# Side-chain replacements in a minibinder against a DUF1848 domain-containing protein

The site on this DUF1848 domain-containing protein consists mostly of loops that mix aromatic and aliphatic side chains with charged ones. A binder must cover the nonpolar patches without burying nearby charges unpaired. All structures and effects described here are computational predictions, untested by experiment.

Target sequence: MILSVSRRTDIPAFYSEWFFNRLKEGFVYVINPFNERKVSKVELNKETVDLFVFWTKDAEPMLKRLDELNEFKYYFQFTITSYRNDVERMTRKKKDIIDTFRILSKKIGKEKIIWRYDPIFLNDFYTKEYHYRWFERFCDKLEGYTDKCIISFLDLYKKTEINTRCLNIHKMDEKSMRQVAKQLSIIANKHNIIIETCSEGIDLSDYGIKKGSCIDKNLISKIIDFGVELKKDNNQRELCGCVKSVDIGQYNTCKHHCLYCYANFNEKLLNDSILKYNPKAPTLAYTLKGDEKITVREMESIKGNKQKQLDLFKNIKQGE

Starting 64-residue binder: MTLKELLEIYESKNDSEMIYAYRMMKDFLSQYTDESNDEEYKELYKIFKEIKKYLENRGYKLHF

Predicted structure:
Amino acid sequence: MILSVSRRTDIPAFYSEWFFNRLKEGFVYVINPFNERKVSKVELNKETVDLFVFWTKDAEPMLKRLDELNEFKYYFQFTITSYRNDVERMTRKKKDIIDTFRILSKKIGKEKIIWRYDPIFLNDFYTKEYHYRWFERFCDKLEGYTDKCIISFLDLYKKTEINTRCLNIHKMDEKSMRQVAKQLSIIANKHNIIIETCSEGIDLSDYGIKKGSCIDKNLISKIIDFGVELKKDNNQRELCGCVKSVDIGQYNTCKHHCLYCYANFNEKLLNDSILKYNPKAPTLAYTLKGDEKITVREMESIKGNKQKQLDLFKNIKQGE
Amino acid sequence: MTLKELLEIYESKNDSEMIYAYRMMKDFLSQYTDESNDEEYKELYKIFKEIKKYLENRGYKLHF
Repeated sequence: MILSVSRRTDIPAFYSEWFFNRLKEGFVYVINPFNERKVSKVELNKETVDLFVFWTKDAEPMLKRLDELNEFKYYFQFTITSYRNDVERMTRKKKDIIDTFRILSKKIGKEKIIWRYDPIFLNDFYTKEYHYRWFERFCDKLEGYTDKCIISFLDLYKKTEINTRCLNIHKMDEKSMRQVAKQLSIIANKHNIIIETCSEGIDLSDYGIKKGSCIDKNLISKIIDFGVELKKDNNQRELCGCVKSVDIGQYNTCKHHCLYCYANFNEKLLNDSILKYNPKAPTLAYTLKGDEKITVREMESIKGNKQKQLDLFKNIKQGE
Repeated sequence: MTLKELLEIYESKNDSEMIYAYRMMKDFLSQYTDESNDEEYKELYKIFKEIKKYLENRGYKLHF
């Protein structure tokens, strides 16, 4: 199974101690966000976990602990945007984040760290020209440290009123999205960075922007060094055609306080979750009542039959 | 967020709350491994489809 760590919260930035404690214990408890009485036990071992996908704005807390992942395969989705603390309220300075990205790239290889410039929105301050200047500065600093940048546009919040109202976000039509994408593609190509989207909707192939998946099947196949079988959700035809994964994070726990965040719904719930955090607990920010139904999550391997046979023979030889 | 709370969000017709519910449900439902026999999954999926339809009819371009 592919594990996401995490699209719901920045585990590398804020909860790395918890993650490594879970890894040492060999499991994590994941609360069903729609029924807290249902708890999934997700096993964390080399037999059940094919690969980790880390999602972060700041991997600094993990840099000195990467050797604790030696039995596992993984790569990083590392988000660096041009937004200031009016939008990304609690992030470190961009200079420090860039330094962290570059150190991580040197440690794991530039092919295993994907830069995300996501989400892109416009307002009176964050103009097209603002994005072009900062994107070019990032391309200059990140050239040779990553092969790929994924971009995405924030146009779902046509009249967003909860967390982004104060930002006065401009509606971005298709013409404006194409203009921004064209300019970002020109900038990225000058710095030998491939630019992709992982969103549906607009076709940007005319600008050399490949429509990819948010979890990169081709990269996963190279990291695992075998043919892989990646499943879509067959019963949800309207859902994204992304590679199937399990996310081990919890909603309303991300300490970045990004105003555009879809995983932080309520500041009170976020503050309550922070108070419940225990780095030694099997759950991220939930105290078990004792009446929860705990079920072991079925972990479907993406490895082909030949790789499964080779892994079995290695485990028998080692006493597994 | 309970099933009752999701239904209350849908009935409220508040676009911002429905967009947040949509994204959370999309993320959760994409990770479900055995949808065919789970009544809770079927109920969540029905609510998800209604929210998606409502938002699309209001001109939102929903991300997949």

Helix 2 supplies much of the starting interface, assisted by helices 1 and 3 and the terminal loops. Each variant is built on and compared with the reference, the best design so far. Residues belong to the binder unless identified as the target's.

## Helix 2 and its surroundings

Should the binder carry L29A+G59Y, its predicted affinity falls. In the reference, L29 of helix 2 grazes target D233 and L239, while loop residue G59 has no persistent partner. The variant cannot be placed reliably on the target, so contacts do not explain the loss.

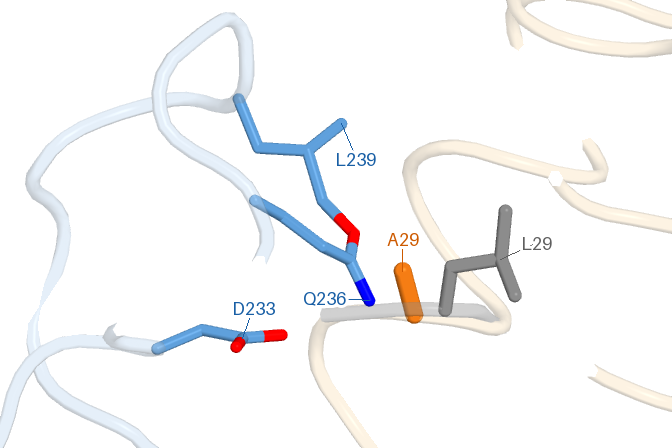
L29A is overlaid on the reference pose near target D233, Q236 and L239, with the old side chain gray, the new one orange and target residues blue. Dashes in these pictures mark polar contacts in a single prediction; the text counts only contacts that most of the models share.

The computed effect of Y20H on binding is an improvement, and this variant becomes the reference. Both tyrosine and histidine rest against target F265 from helix 2. The smaller ring may fit the surrounding loops more easily while preserving aromatic contact.

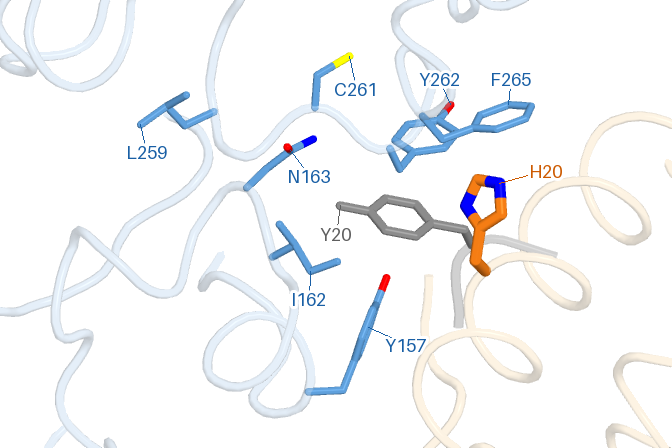
Y20H is shown among target Y157, I162, Y262 and F265.

D27Q+L29Q rates as a large setback for predicted binding. On helix 2, D27 forms a salt bridge with target R8 and a hydrogen bond to target Y251, and L29 brushes target L239. The glutamines remove a charge and a hydrophobic side chain, either of which could matter, and no dependable binding geometry emerges.

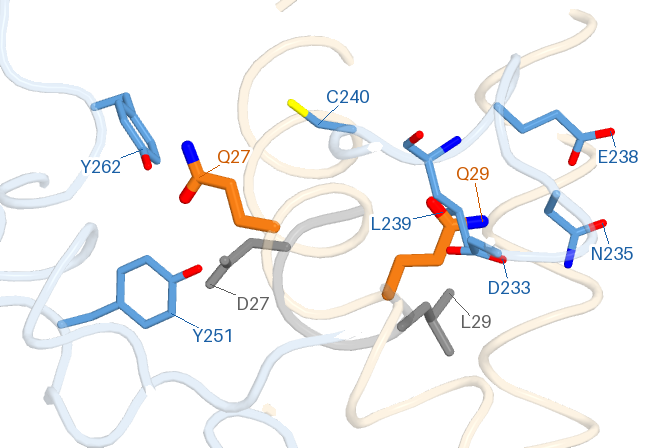
D27Q+L29Q is overlaid on the reference pose near target D233, L239 and Y251.

With K26Q+K52Q, predicted affinity falls sharply. K26 of helix 2 lies against target L239, and K52 of helix 3 against target E238. Shorter, neutral glutamines may sacrifice packing or attraction to the glutamate, but their placement is uncertain and their effects cannot be separated.

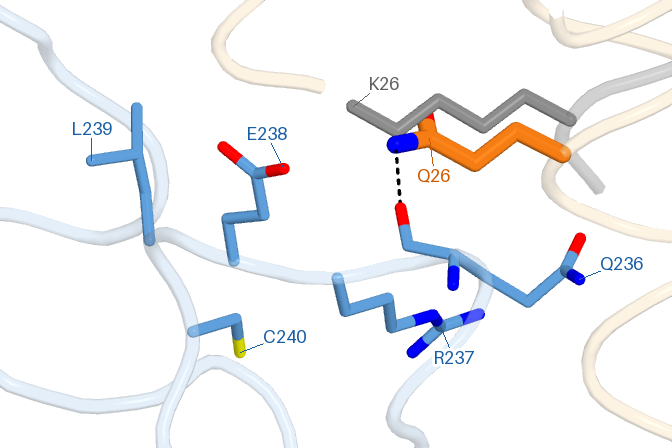
K26Q is shown beside target E238, L239 and C240.

The modelled effect of M24L+D27Y is a large reduction in binding. M24, midway along helix 2, sits among target F34, Y251 and F265. The variant branches this flexible side chain and puts a bulky ring where D27 pairs with target R8. Either replacement might disturb the fit, and the resulting complex is poorly defined.

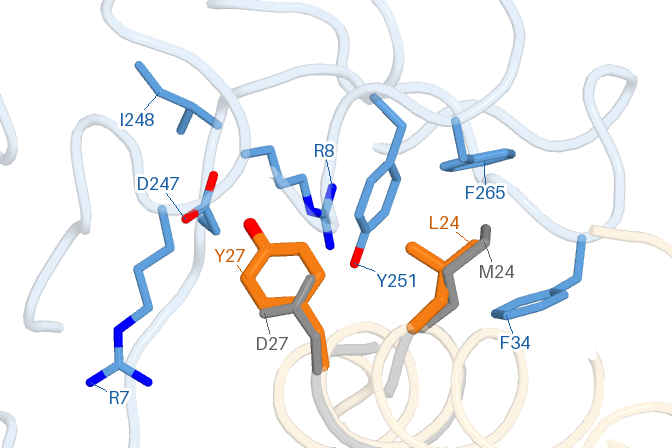
M24L+D27Y is overlaid on the reference pose near target R8, F34, Y251 and F265.

I19L+M24F comes out far behind in predicted binding. On helix 2, I19 contacts target Y157, while M24 occupies the target's aromatic cluster. A rigid phenyl ring may fit there less readily than methionine, although the variant yields no reliable pose to support this.

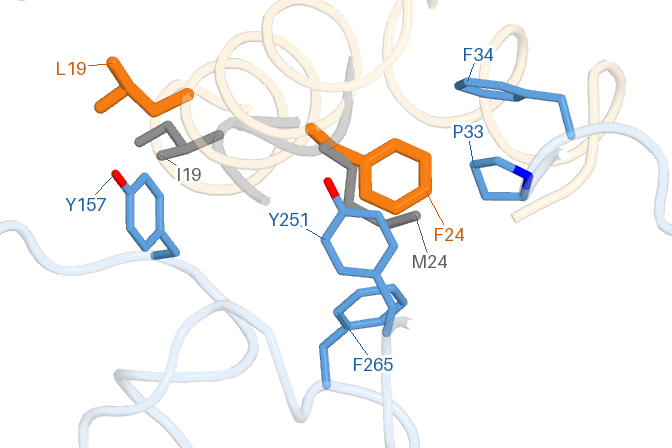
I19L+M24F is shown with target F34, Y157, Y251 and F265.

Should the binder carry D27W+D38Y, its expected affinity drops steeply. D27 bonds with target R8 and Y251, and loop residue D38 lightly meets target K38. Large aromatics thus replace small acids near positive charges, plausibly a mismatch in both size and chemistry. Where the new rings would sit is unresolved.

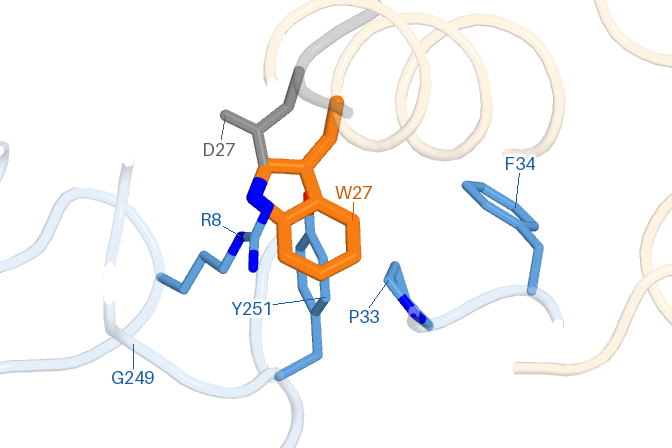
D27W is overlaid on the reference pose near target R8, F34 and Y251.

The predicted effect of K26H+R58K is stronger binding, and both replacements enter the reference. H26 retains the packing against target L239 and adds a hydrogen bond to its backbone. Position 58 in helix 3 has no lasting target contact as either residue. Elsewhere, S16 and H20 gain hydrogen bonds to the backbones of target T160 and Y262, respectively, while R23 loses a salt bridge with target D155. H26 is a plausible contributor, but no variant isolates it.

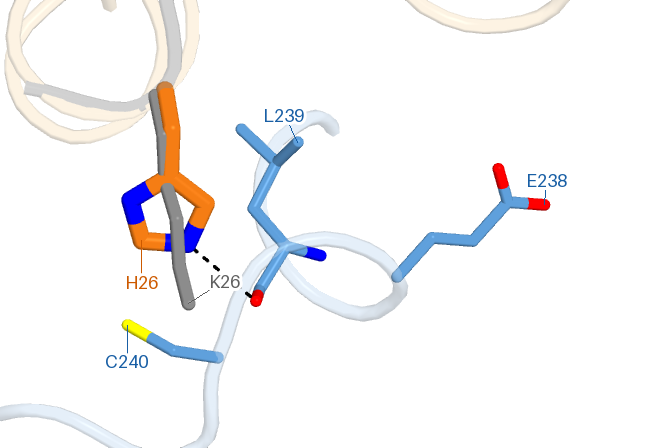
K26H is shown beside target E238, L239 and C240.

## The nonpolar contacts of helix 2

S16I+M25L counts as a loss for predicted binding. Near the start of helix 2, S16 contacts target T160 and bonds to its backbone, whereas isoleucine only skims target K158. L25 preserves methionine's contact with target F34. H20 also loses its hydrogen bond to target Y262, which may contribute to the decline.

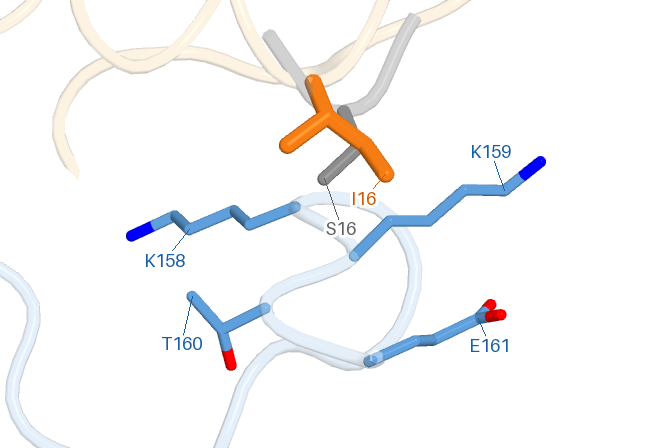
S16I is shown with target K158, K159, T160 and E161.

With I19L alone, predicted affinity holds about steady, and the reference is retained. Leucine covers target Y157 as isoleucine does, and the accompanying loss of the S16 bond to target T160 has little apparent cost. This points to M24F as the likelier liability in I19L+M24F, though the reference has since changed.

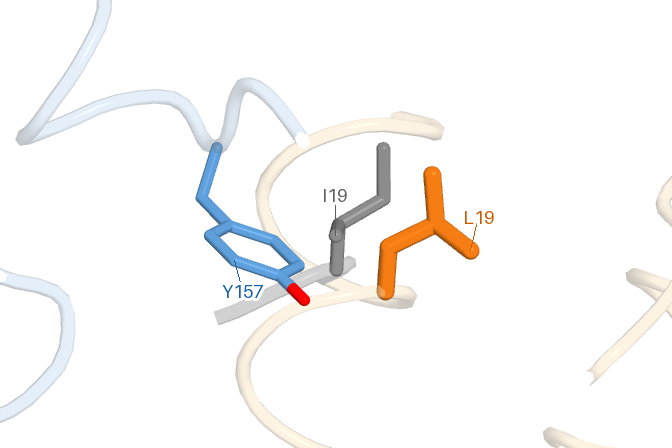
I19L is shown against target Y157.

The computed effect of M24L+L62A is a large reduction in binding. Position 24 keeps target Y251 and F265 but exchanges target F34 for target Y262. The binder shifts, and the S16 bond to target T160 disappears. Neither leucine nor alanine at loop position 62 steadily contacts the target, so any influence from there is probably indirect.

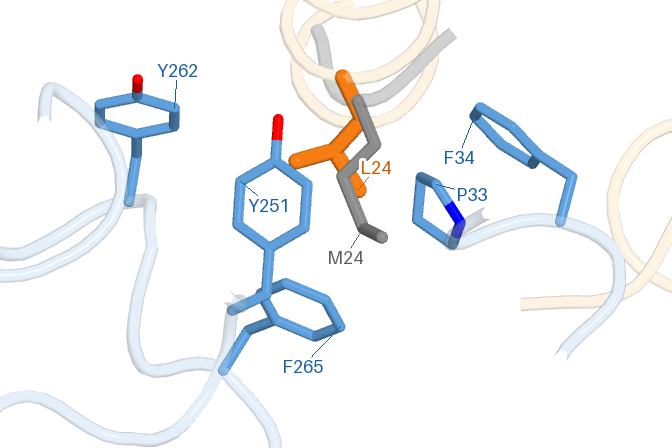
M24L is shown among target F34, Y251, Y262 and F265.

M24A+H63Y also rates as a major loss for predicted binding, with no trustworthy pose. Alanine is probably too short to fill methionine's space among the target's aromatic rings. However, H63 in the C-terminal loop rests on target S199 and G201, and enlarging it could also interfere.

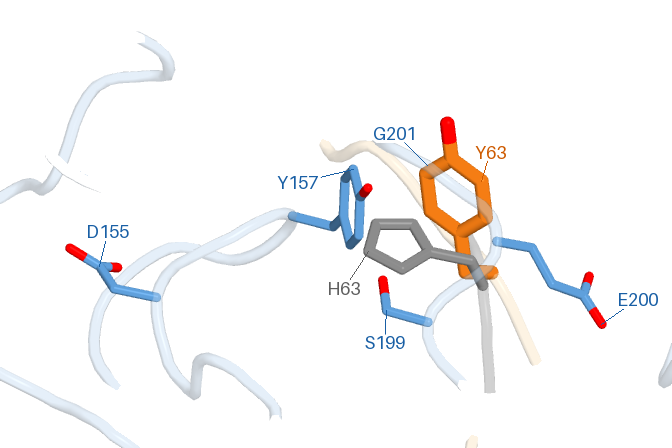
H63Y is shown near target Y157, S199, E200 and G201.

Should the binder carry M24L+Y45R, its modelled affinity stays about level, leaving the reference unchanged. L24 now reaches target F34 as well as target Y251, Y262 and F265. In helix 3, R45 gives up tyrosine's faint contacts with target N235 and E238, and S16 again loses its bond to target T160. Leucine therefore appears tolerable at position 24, which casts suspicion on its earlier partners, D27Y and L62A, although compensation by R45 remains possible.

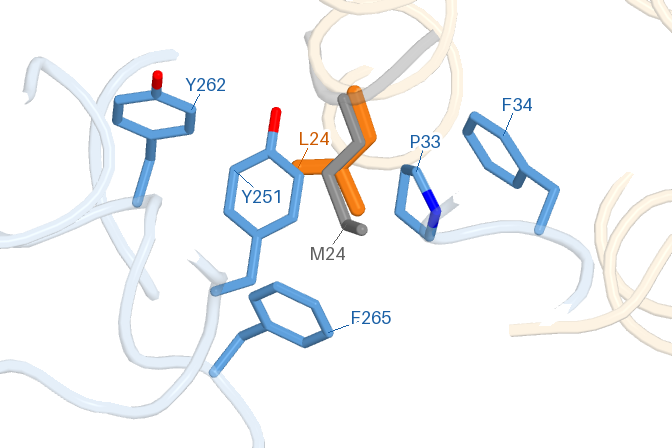
M24L is shown with target P33, F34, Y251, Y262 and F265.

## The ends of helix 2 and the C-terminal loop

The predicted effect of L29I+K61L is reduced binding. In the reference, the backbones of L29 and loop residue K61 form hydrogen bonds with target Q236 and Y157, respectively. I29 merely grazes target N235, and L61 has no consistent contact. S16 also loses its bond to target T160, and T33 its packing against target K244. Since the bonds at the replaced positions involve backbone atoms, their loss suggests a local change in geometry.

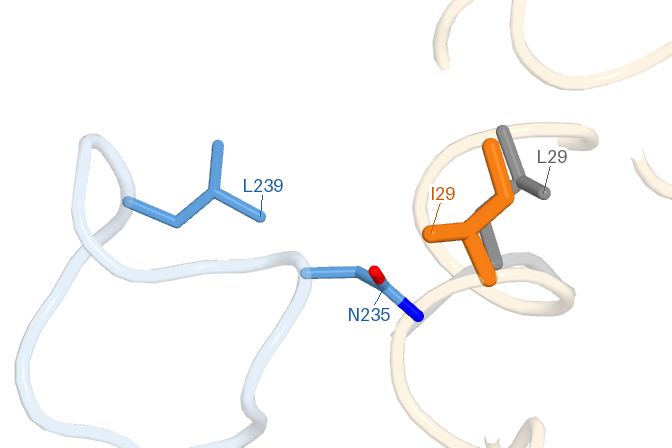
L29I is shown near target N235 and L239.

S16P+Y32N comes out ahead in predicted binding and becomes the reference. P16 trades serine's bond to target T160 for light contacts with target Y157, K158, K159 and E161. At the other end of helix 2, N32 bonds to target R297, replacing a bond from the Y32 backbone to target Q236. D34 gains a salt bridge with target R297, L29 settles against target L239, and K49 meets target E238. Meanwhile, D27 loses its bonds to target R8 and Y251, and T33 its packing against target K244. Proline may stabilize the start of the helix, and asparagine may suit the charged rim, but their contributions are not separated.

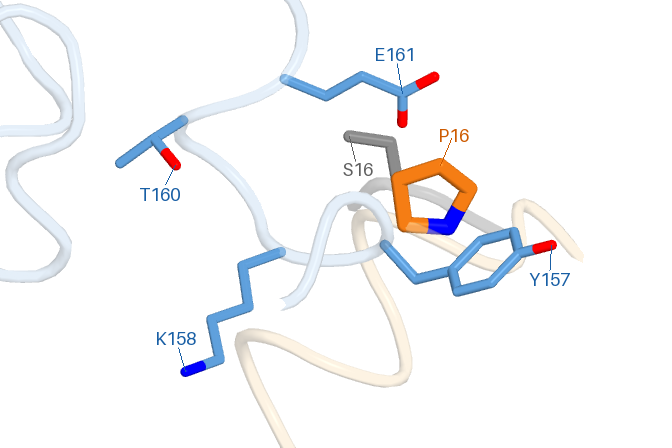
S16P is shown with target Y157, K158, T160 and E161.

With R23L+F64Y, expected affinity falls. R23 of helix 2 lies against target Y262, close to the like charges of target R7 and K158. Leucine removes that repulsion and contacts target K158 and Y262. At the C-terminus, Y64 exchanges phenylalanine's packing against target K158 for a hydrogen bond from its backbone to target S199. D27 even regains its bonds to target R8 and Y251. Lost terminal packing might offset these apparent gains, but the contacts offer no clear explanation.

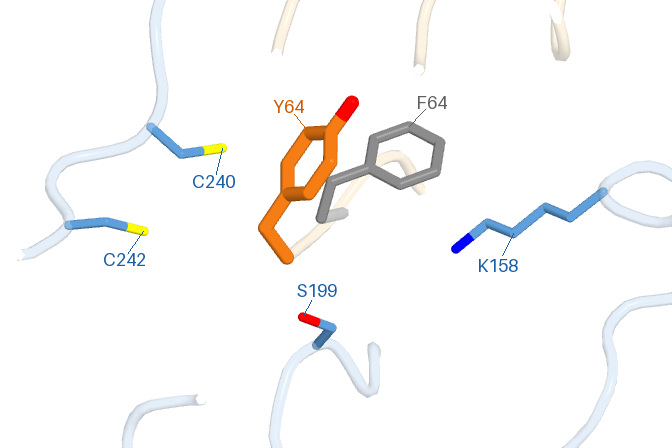
F64Y is shown near target K158, S199, C240 and C242.

## The whole interface

The best design carries S16P+Y20H+K26H+Y32N+R58K. Its predicted binding is far better than that of the starting binder, and its interface is modelled with confidence.

Final sequence: MTLKELLEIYESKNDPEMIHAYRMMHDFLSQNTDESNDEEYKELYKIFKEIKKYLENKGYKLHF

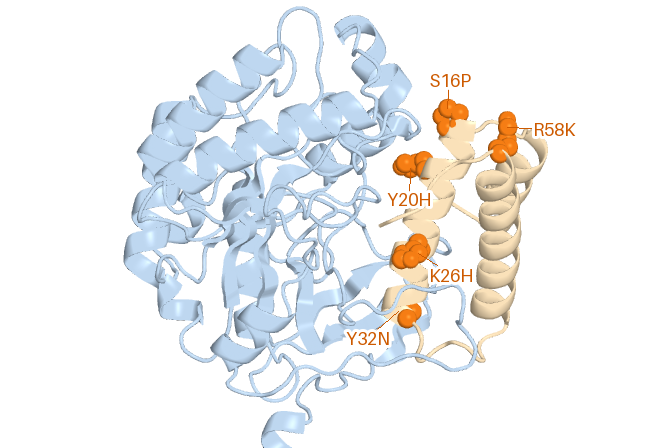
The final complex shows the target in pale blue and the binder in pale orange, with side chains that differ from the start as orange spheres.

The predictions favor a hydrophobic center. L6, M24, M25, F28 and L44 surround target F34, and M24 also reaches target Y251 and F265. L29, Y45 and F48 cover target L239, while Y60 and either isoleucine or leucine at position 19 meet target Y157. Position 24 appears to suit methionine or, in some contexts, leucine. Variants with alanine or phenylalanine there fare much worse.

Around this center, the models favor compact side chains and complementary charges. Histidine at position 20 is the only improvement isolated by a single replacement, whereas H26 with K58, and P16 with N32, are supported as pairs. Acidic residues meet the basic rim: E17 pairs with target K159, D34 with target K244 and R297, and D38 and E40 with target K38. Q31 adds a hydrogen bond to the backbone of target D247.

On the evidence of paired replacements, the predictions discourage shortening L62, replacing L29, or placing glutamine at both positions 26 and 52. They also favor keeping aspartate at position 27 over glutamine or a large aromatic, perhaps for its small size, since the best design does without its salt bridge.